The target is the bleomycin resistance protein from Pseudomonadota.

Target sequence: MIDVFPEADTLPLFPSRDFKKTIAFYDKLGFGVDLHVPGPEGYLILVSGPMELHFFPCPDLDPKTSIVGVYIRSDDVDTLFDIISPEFLPGEGIPRYEPPADRPWGMREFYVVDEDGSILKFGQQIE

Starting antibody Fv, with heavy (H:) and light (L:) chains each numbered sequentially: VH: QVQLVQSGAEVKKPGASVKVSCKAFGYIFTYFYIHWVRQAPGQGLEWVGWIYADLGETNYAQKFQGRVTMTRDTSISTAYMELSRLRSDDTAVYYCARVKGYLPSFDIWGQGTMVTVSS VL: DIQMTQSPSSVSASVGDRVTIACRASESDYGLLNWYQQRPGKAPQLLIYAWDFLASGVPSRFSGSGSGTDFTLTINSLQPEDFATYYCQQSSFDGVTFGGGTKLEIK

Co-folded model of the target and the binder:
């Protein structure tokens, strides 16, 4: 059995009902397209500097039942929130944003929920 | 504000080389590709190639392979395109443009650099 | 290589007209399809990205449509500032291809 997991990169993989809509949503969050393969066996890769998100087609997804997410560590979530400026989104529902707040587990966090119900959680340790 | 500012117009003789610069402002230069696109007078747009600003990886259109070299200096957020063995049909405006990912939608363009090749 | 055929090469129209510009790819690929507006003496500007999304600041009278190999830019209720040259563009693993352009002139 392995003792330590070998060095490798881990990348989020999210469902998407419609790649075109996903491209447009994440464009507003500063992502560009690295790969777009349409169709039921397709694939989408979006990038923003060091950030890379992967998507697979899931046209029958119910966004309200999605439990998929990624946790993104940041040194300054308040500055990141201002840069991303997700306030163009609603404050509840799908899609939405939730502003920075201190959490009981010792993190200051804000959230973005995309159109397919996938959640981006941005967190910083409380000093 | 986000912008690309290119070097000034050049007049060259056939057989010479030209090096056009493209300086980036208002964004993290290493996160983007820089593409070069040219336009001969009265003609359409022609893709020359790209450079990825972080690692300096390049990809050139087949037509320019062997004559074009794209470089960058990350310390001054500047990309360069050098075209050698110039011919009169290289006379064009040369644009730089940026994109976030490998598949471009060119949202920000430089102002263009006129390169004139004549005897 | 993907070839992009754009038609017509020029069109004359009046303010208030509806204009349609076509772009055809020689084969379907996995790239993005974009449209650019270029005014005389200026750099091109992104107009439509990812087939049918308006770039920032672009008026709603512009729209993109199409799929596969056939794409269309439509301008409803043409304005004086819309007289320019329009280019489609598709990217792929092999590089970037522009259409030949459509010059839109005032009648």
């Amino acid at each position: 059995m392995i003792d330590v997991f070998p060095e490798a990169d881990t990348l989020p993989l999210f469902p998407s009902r419609d790649f075109k809509k996903t491209i447009a949503f994440y464009d507003k969050l500063g992502f560009g397209v690295d790969l777009h393969v349409p169709g039921p066996e397709g694939y989408l890769i979006l990038v923003s500097g060091p950030m890379e998100l992967h998507f697979f087609p899931c046209p029958d997804l119910d966004p309200k039942t999605s439990i998929v997410g990624v946790y993104i560590r940041s040194d300054d979530v308040d500055t990141l929130f201002d840069i991303i400026s997700p306030e163009f989104l609603p404050g509840e529902g799908i899609p939405r944003y939730e502003p920075p707040a201190d959490r009981p587990w010792g993190m200051r966090e804000f959230y973005v929920v995309d159109e397919d119900g996938s959640i981006l959680k941005f967190g910083q340790q409380i000093e | 504000q986000v912008q690309l500012v290119q070097s000034g117009a050049e007049v060259k003789k056939p057989g010479a080389s030209v090096k056009v610069s493209c300086k980036a402002f208002g964004y993290i230069f290493t996160y983007f590709y820089i593409h070069w696109v040219r336009q001969a007078p009265g003609q359409g747009l022609e893709w020359v190639g790209w450079i990825y600003a972080d690692l300096g990886e390049t990809n050139y259109a087949q037509k320019f392979q062997g004559r074009v070299t794209m470089t960058r200096d990350t310390s001054i957020s500047t990309a360069y395109m050098e075209l050698s063995r110039l011919r009169s049909d290289d006379t064009a405006v040369y644009y730089c443009a940026r994109v976030k990912g490998y598949l471009p939608s060119f949202d920000i363009w430089g102002q263009g650099t006129m390169v004139t090749v004549s005897s | 290589d993907i070839q992009m055929t754009q038609s017509p090469s020029s069109v004359s129209a009046s303010v208030g007209d509806r204009v349609t510009i076509a772009c055809r790819a020689s084969e379907s690929d996995y790239g993005l399809l974009n449209w650019y507006q270029q005014r005389p003496g200026k750099a091109p500007q992104l107009l439509i990205y990812a087939w049918d999304f308006l770039a920032s600041g672009v008026p709603s009278r512009f729209s993109g449509s199409g799929s596969g190999t056939d794409f269309t830019l439509t301008i409803n209720s043409l304005q004086p500032e819309d007289f320019a040259t329009y280019y489609c563009q598709q990217s792929s693993f092999d590089g970037v291809t522009f259409g030949g352009g459509t010059k839109l002139e005032i009648k």

Every structure and every effect on binding here is computed, not measured.

## Round 1: L:Leu32Ile

L:Leu32, in CDR-L1, rests against target Val33 and is replaced by its isomer, isoleucine. Predicted binding shows a large loss relative to the starting sequence, which remains the working design. The variant cannot be placed on the target with confidence. Since hydrophobicity hardly changes, side-chain shape probably matters here.

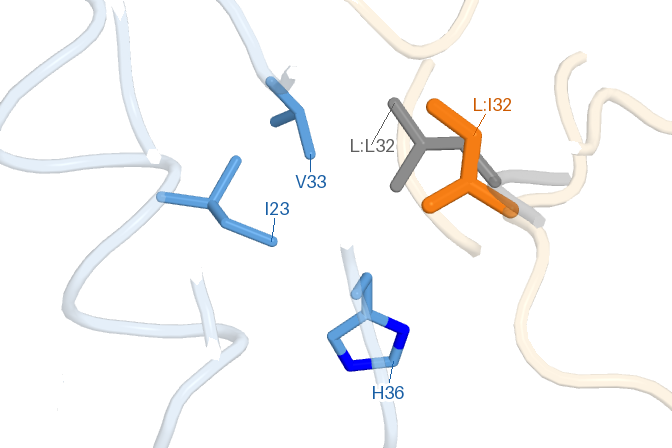
L:Leu32Ile overlaid on the earlier pose, with the old side chain gray, the new one orange, and target Ile23, Val33 and His36 blue. The close-ups each come from a single predicted structure, whose polar contacts are dashed; the text counts only contacts that most of the models share.

## Round 2: L:Phe93Leu

L:Phe93, in CDR-L3, lies against target Leu35. Relative to the working design, L:Phe93Leu is expected to bind about the same, and it is not kept. The leucine makes no lasting contact with the target, which suggests that the ring's packing contributes little.

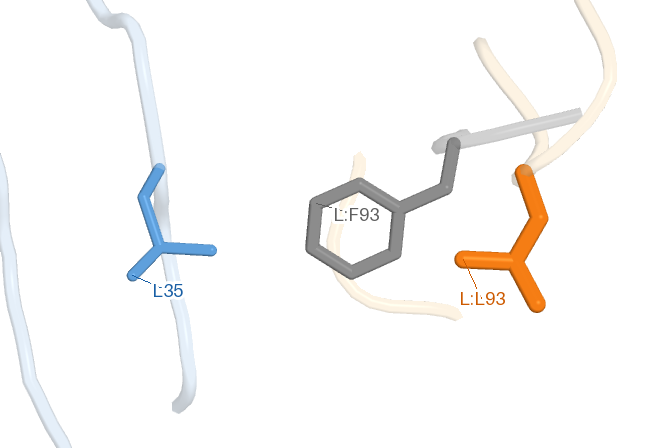
L:Phe93Leu with target Leu35.

## Round 3: H:Tyr102Ile

H:Tyr102, in CDR-H3, hydrogen-bonds through its backbone to the main chain of target Val33 and to Asp34, against which it also packs. With isoleucine here, modelled binding worsens, so tyrosine stays. No reliable pose emerges, leaving no contacts to explain the loss.

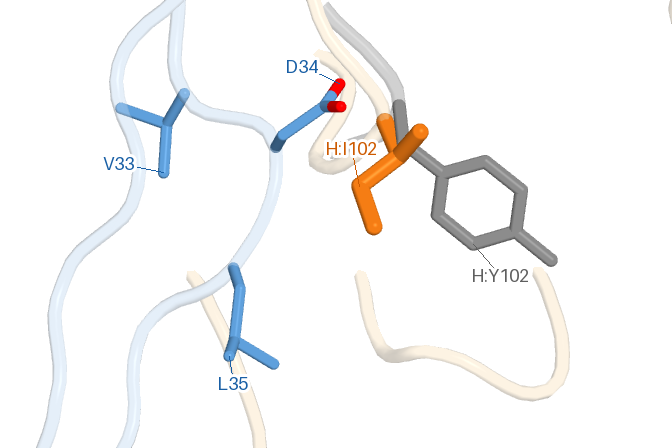
H:Tyr102Ile overlaid on the earlier pose, with target Val33, Asp34 and Leu35.

## Round 4: L:Trp51Tyr

L:Trp51, in CDR-L2, touches Lys20 and Ile23 on a target helix and His36 on a strand. If tyrosine takes its place, the target is predicted to find the antibody a much looser partner, and the substitution is dropped. The binding geometry is uncertain, but keeping an aromatic ring is apparently not enough to stand in for tryptophan.

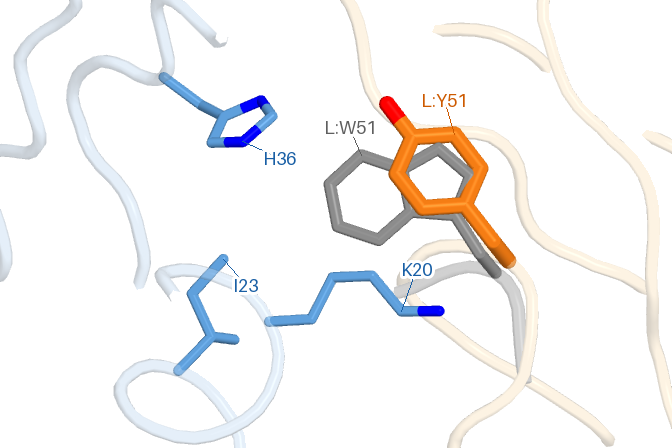
L:Trp51Tyr overlaid on the earlier pose, with target Lys20, Ile23 and His36.

## Round 5: H:Tyr102Leu

H:Tyr102, bonded to target Val33 and Asp34, now becomes leucine. Computed against the working design, the outcome is essentially flat, and tyrosine is retained. Leucine reproduces both backbone hydrogen bonds and the packing against Asp34, so this position seems to work mainly through its main chain, with little need for the ring.

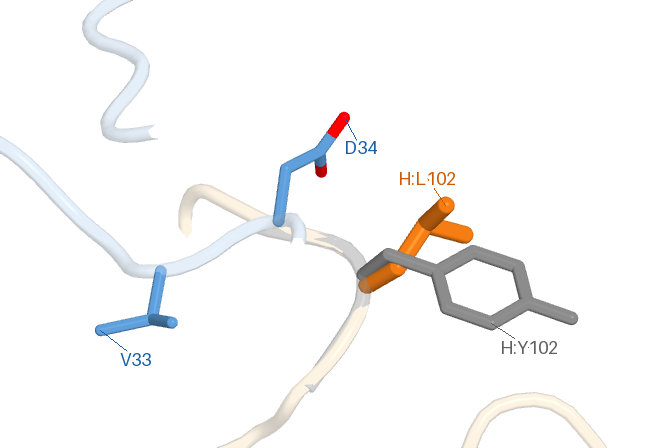
H:Tyr102Leu with target Val33 and Asp34.

## Round 6: L:Trp51Asp

Aspartate replaces L:Trp51 and its contacts with target Lys20, Ile23 and His36. The result is a gain in predicted binding, and this variant becomes the working design.

L:Asp51 packs against target Lys20 and forms a salt bridge with it, while neighbouring L:Asp52 loses its own bridge to that lysine. L:Leu32 also picks up target His36, and L:Phe53 picks up Lys21. A compact, oppositely charged side chain probably suits the lysine and lets the nearby light-chain residues settle closer.

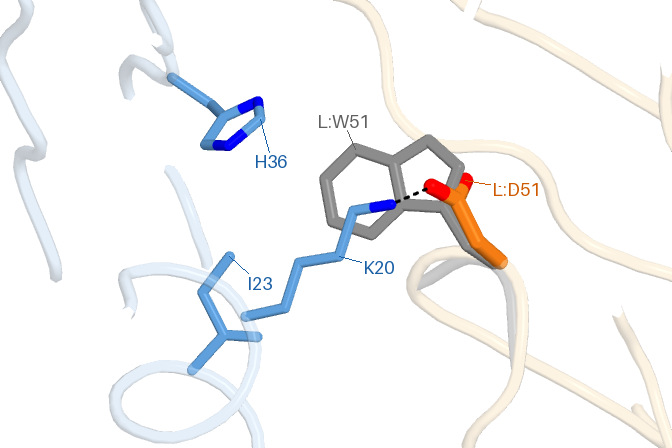
L:Trp51Asp with target Lys20, Ile23 and His36.

## Round 7: H:Lys100Phe and H:Leu103His

Two CDR-H3 residues change together. H:Lys100 runs along target Gly30, Phe31 and Gly32, while H:Leu103 shares a main-chain hydrogen bond with Val33 and packs against Val33 and Leu35. Relative to the working design, the pair is predicted to bind far worse and is set aside. There is no trustworthy pose. Losing a positive charge near target Asp27 could hurt, as could putting a polar ring against nonpolar residues, but this round cannot separate the two.

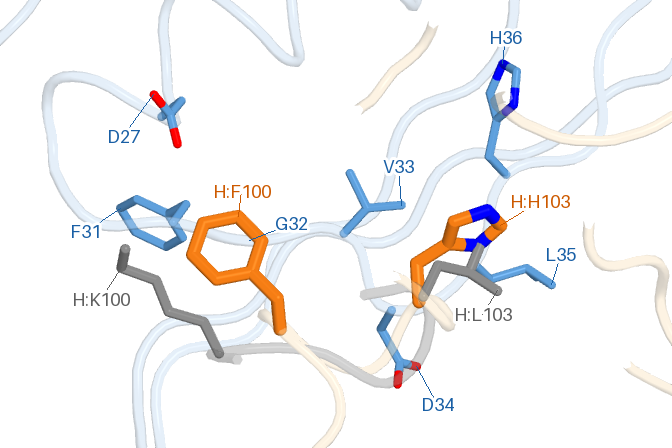
H:Lys100Phe and H:Leu103His with target Asp27 and Phe31 through His36.

## Round 8: H:Gly101Ser and H:Leu103Phe

H:Gly101, in CDR-H3, only grazes target Gly32, Val33, Asp34 and Val47, and H:Leu103 sits on Val33 and Leu35. With serine and phenylalanine in their places, computed binding worsens, and neither is kept.

H:Ser101 contacts target Gly32 and Val33 and hydrogen-bonds to the Val33 backbone. H:Phe103 keeps its main-chain bond and packing with Val33 but trades Leu35 for Asp34. Losing Leu35 may outweigh the added hydrogen bond, though either substitution could be responsible.

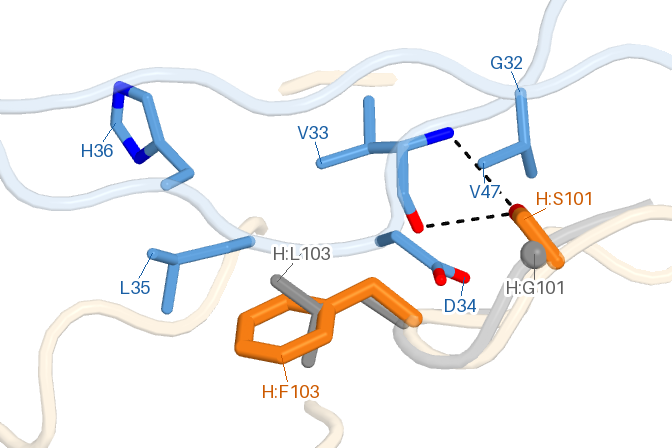
H:Gly101Ser and H:Leu103Phe with target Gly32 through His36 and Val47.

## Round 9: L:Leu32Glu and L:Ala50Val

L:Leu32 now contacts target Ile23, Val33 and His36, and L:Ala50, in CDR-L2, just brushes Lys20 and Ile23. With glutamate and valine built in, the antibody is expected to be a much looser partner, so the working design stands. The complex has no dependable geometry. A carboxylate among largely nonpolar neighbours is a plausible cost, but crowding by the valine could also contribute.

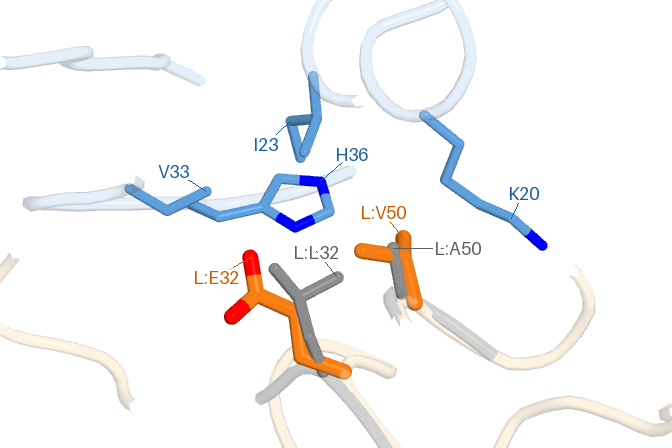
L:Leu32Glu and L:Ala50Val with target Lys20, Ile23, Val33 and His36.

## Round 10: L:Asp51Phe

Phenylalanine replaces L:Asp51, the salt-bridge partner of target Lys20. The computed outcome is strongly negative for binding, and aspartate stays. The pose is unresolved, but phenylalanine cannot pair with a charge as a carboxylate does. With tryptophan and tyrosine also ranking below aspartate, the site appears to prefer a small acid to an aromatic ring.

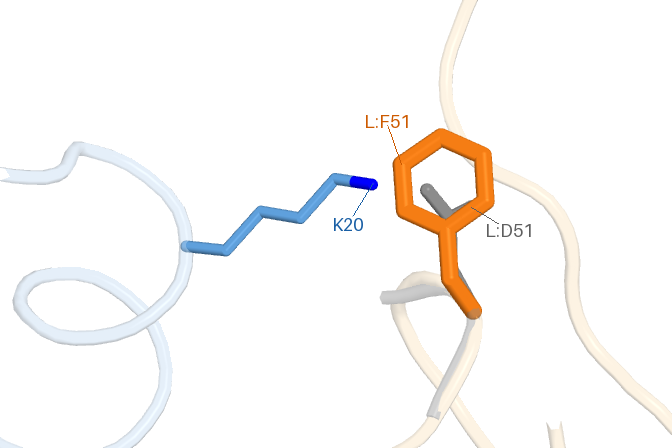
L:Asp51Phe overlaid on the earlier pose, with target Lys20.

## Round 11: H:Leu103Tyr

H:Leu103, lying over target Val33 and Leu35, becomes tyrosine. Predicted binding comes out roughly level with the working design, which keeps its leucine. Tyrosine preserves the main-chain bond to Val33 and both packing contacts, and adds Asp34. A larger residue seems tolerable when it still reaches Leu35.

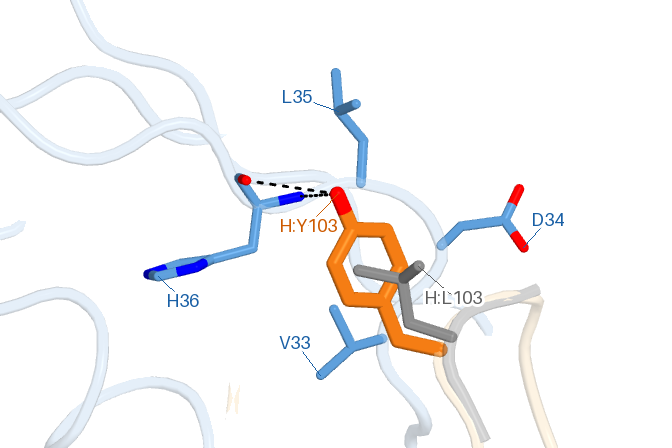
H:Leu103Tyr with target Val33, Asp34, Leu35 and His36.

## Round 12: H:Leu103Gly

Glycine removes the side chain with which H:Leu103 covers target Val33 and Leu35. Relative to the working design, this variant is modelled to bind far worse and is discarded. It finds no convincing position on the target. The likely costs are lost hydrophobic packing and a more flexible backbone just where the loop pairs with the target strand.

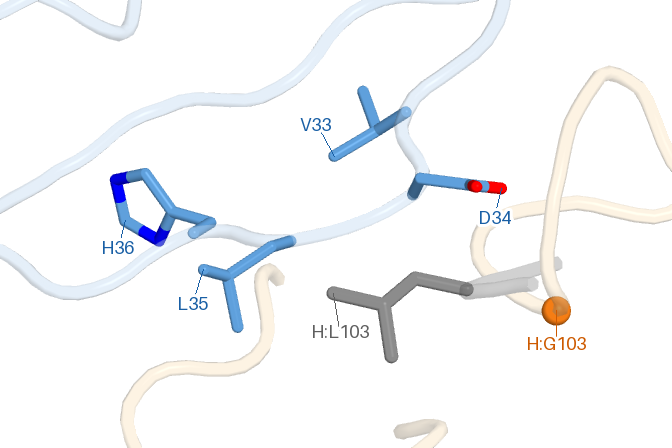
H:Leu103Gly overlaid on the earlier pose, with target Val33 through His36.

## Round 13: H:Pro104Ser

H:Pro104, in CDR-H3, has no persistent contact with the target. With serine here, predicted binding improves greatly, and the substitution joins L:Trp51Asp in the working design.

H:Ser104 hydrogen-bonds to the backbone of target Val33. Nearby, H:Leu103 gains contact with target Asp34, while H:Lys100 loses Phe31. Proline has no hydrogen-bond donor and restricts the backbone, so serine probably helps both by adding a bond and by letting the loop fit the strand.

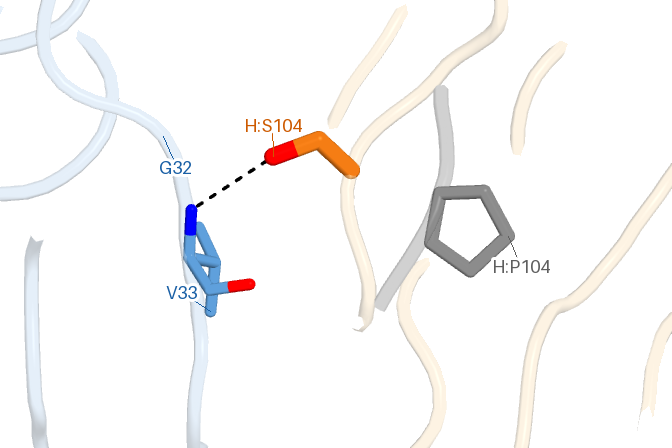
H:Pro104Ser with target Gly32 and Val33.

## Round 14: H:Tyr102Ile and L:Phe93Tyr

H:Tyr102 still bonds to target Val33 and Asp34, whereas L:Phe93 by now makes no stable contact. Given isoleucine and tyrosine at these positions, the antibody is predicted to be a tighter partner, and both are carried forward.

H:Ile102 keeps the contacts of the residue it replaces, L:Tyr93 hydrogen-bonds to the backbone of target Asp34, and H:Lys100 regains Phe31. The new hydroxyl is a tempting explanation, but L:Phe93Tyr is never tested alone. H:Tyr102Ile by itself is a loss in round 3, so either its partner compensates or the intervening substitutions change its effect.

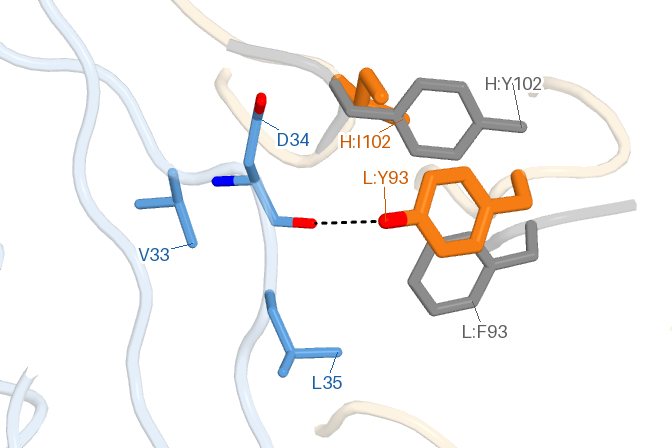
H:Tyr102Ile and L:Phe93Tyr with target Val33, Asp34 and Leu35.

## Round 15: H:Leu103Ile and L:Leu32Trp

Two leucines change: H:Leu103, which contacts target Val33, Asp34 and Leu35, and L:Leu32, which contacts Ile23, Val33 and His36. Computed against the working design, the outcome is strongly negative, and both leucines stay.

H:Ile103 holds its main-chain bond but loses target Asp34, and L:Trp32 touches only Ile23. L:Phe53 loses target Lys21, although H:Lys100 gains a hydrogen bond to the Asp27 backbone. Poorer packing probably accounts for the loss, with each substitution's share unknown.

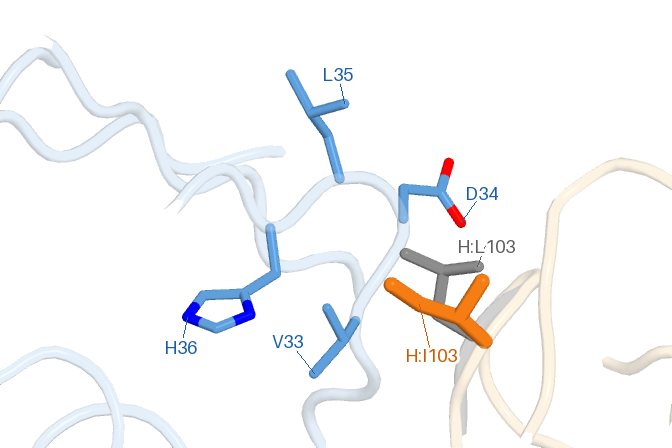
H:Leu103Ile with target Val33, Asp34, Leu35 and His36.

## Round 16: H:Leu103His

Histidine, this time alone, replaces H:Leu103 over target Val33, Asp34 and Leu35. The result is a large loss in predicted binding, and it is not adopted. Histidine keeps the main-chain bond and touches Val33 and Asp34, but no longer Leu35, and L:Phe53 loses target Lys21. The contrast with tyrosine again suggests that covering Leu35 matters.

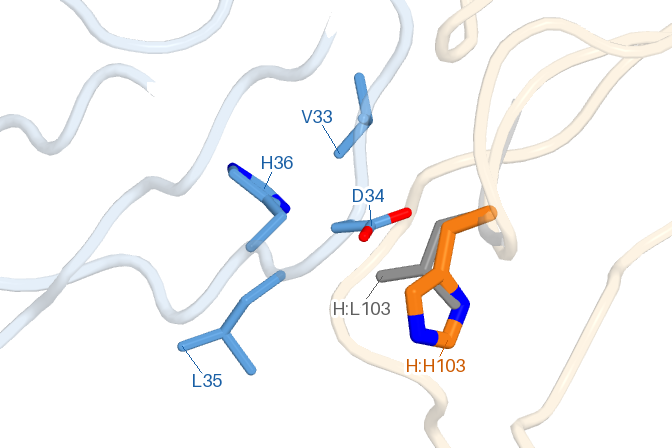
H:Leu103His with target Val33, Asp34, Leu35 and His36.

## Round 17: H:Ser104Arg

H:Ser104, hydrogen-bonded to the backbone of target Val33, becomes arginine. Relative to the working design, the variant is expected to bind far worse, so serine remains. No pose can be assigned reliably. There may be too little room for a long, charged side chain so close to the strand.

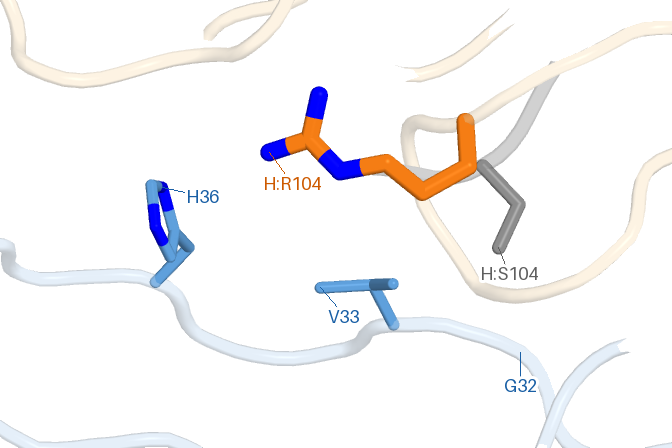
H:Ser104Arg overlaid on the earlier pose, with target Gly32, Val33 and His36.

## The final design

The best design overall carries L:Trp51Asp, H:Pro104Ser, H:Tyr102Ile and L:Phe93Tyr. It is predicted to bind far better than the start, with a confidently modelled interface.

Final sequence: VH: QVQLVQSGAEVKKPGASVKVSCKAFGYIFTYFYIHWVRQAPGQGLEWVGWIYADLGETNYAQKFQGRVTMTRDTSISTAYMELSRLRSDDTAVYYCARVKGILSSFDIWGQGTMVTVSS VL: DIQMTQSPSSVSASVGDRVTIACRASESDYGLLNWYQQRPGKAPQLLIYADDFLASGVPSRFSGSGSGTDFTLTINSLQPEDFATYYCQQSSYDGVTFGGGTKLEIK

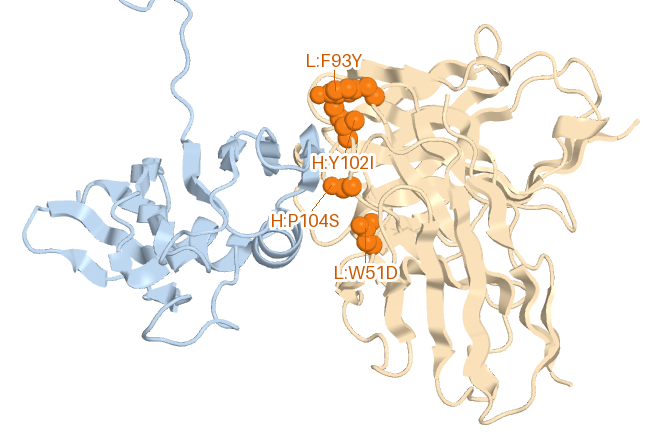
The final complex, with the target pale blue, the antibody pale orange, and side chains that differ from the start as orange spheres.

## What this target wants from a binder

The predictions favor a binder that hydrogen-bonds along the target strand from Val33 to His36. H:102 and H:103 pair with Val33 through their main chains, a small polar serine at H:104 adds a bond to its backbone, and L:Tyr93 and L:Tyr30 bond to Asp34 and His36 respectively. H:102 needs no ring: leucine matches tyrosine, while the success of isoleucine depends on the surrounding sequence.

They also favor well-fitted hydrophobic side chains beside those bonds. H:103 does best with leucine or tyrosine covering target Val33 and Leu35, and L:32 with leucine among Ile23, Val33 and His36.

On the target helix, complementary charge is preferred. In the final model, L:Asp51 and L:Asp52 both form salt bridges with target Lys20, and H:Lys100 forms one with Asp27. L:Tyr49 and L:Phe53 pack along the same helix, though neither is varied.

The predictions argue against aromatic rings at L:51, isoleucine at L:32, glycine or histidine at H:103, and proline or arginine at H:104. Glutamate or tryptophan at L:32 and phenylalanine at H:100 also look risky, although they appear only in paired substitutions.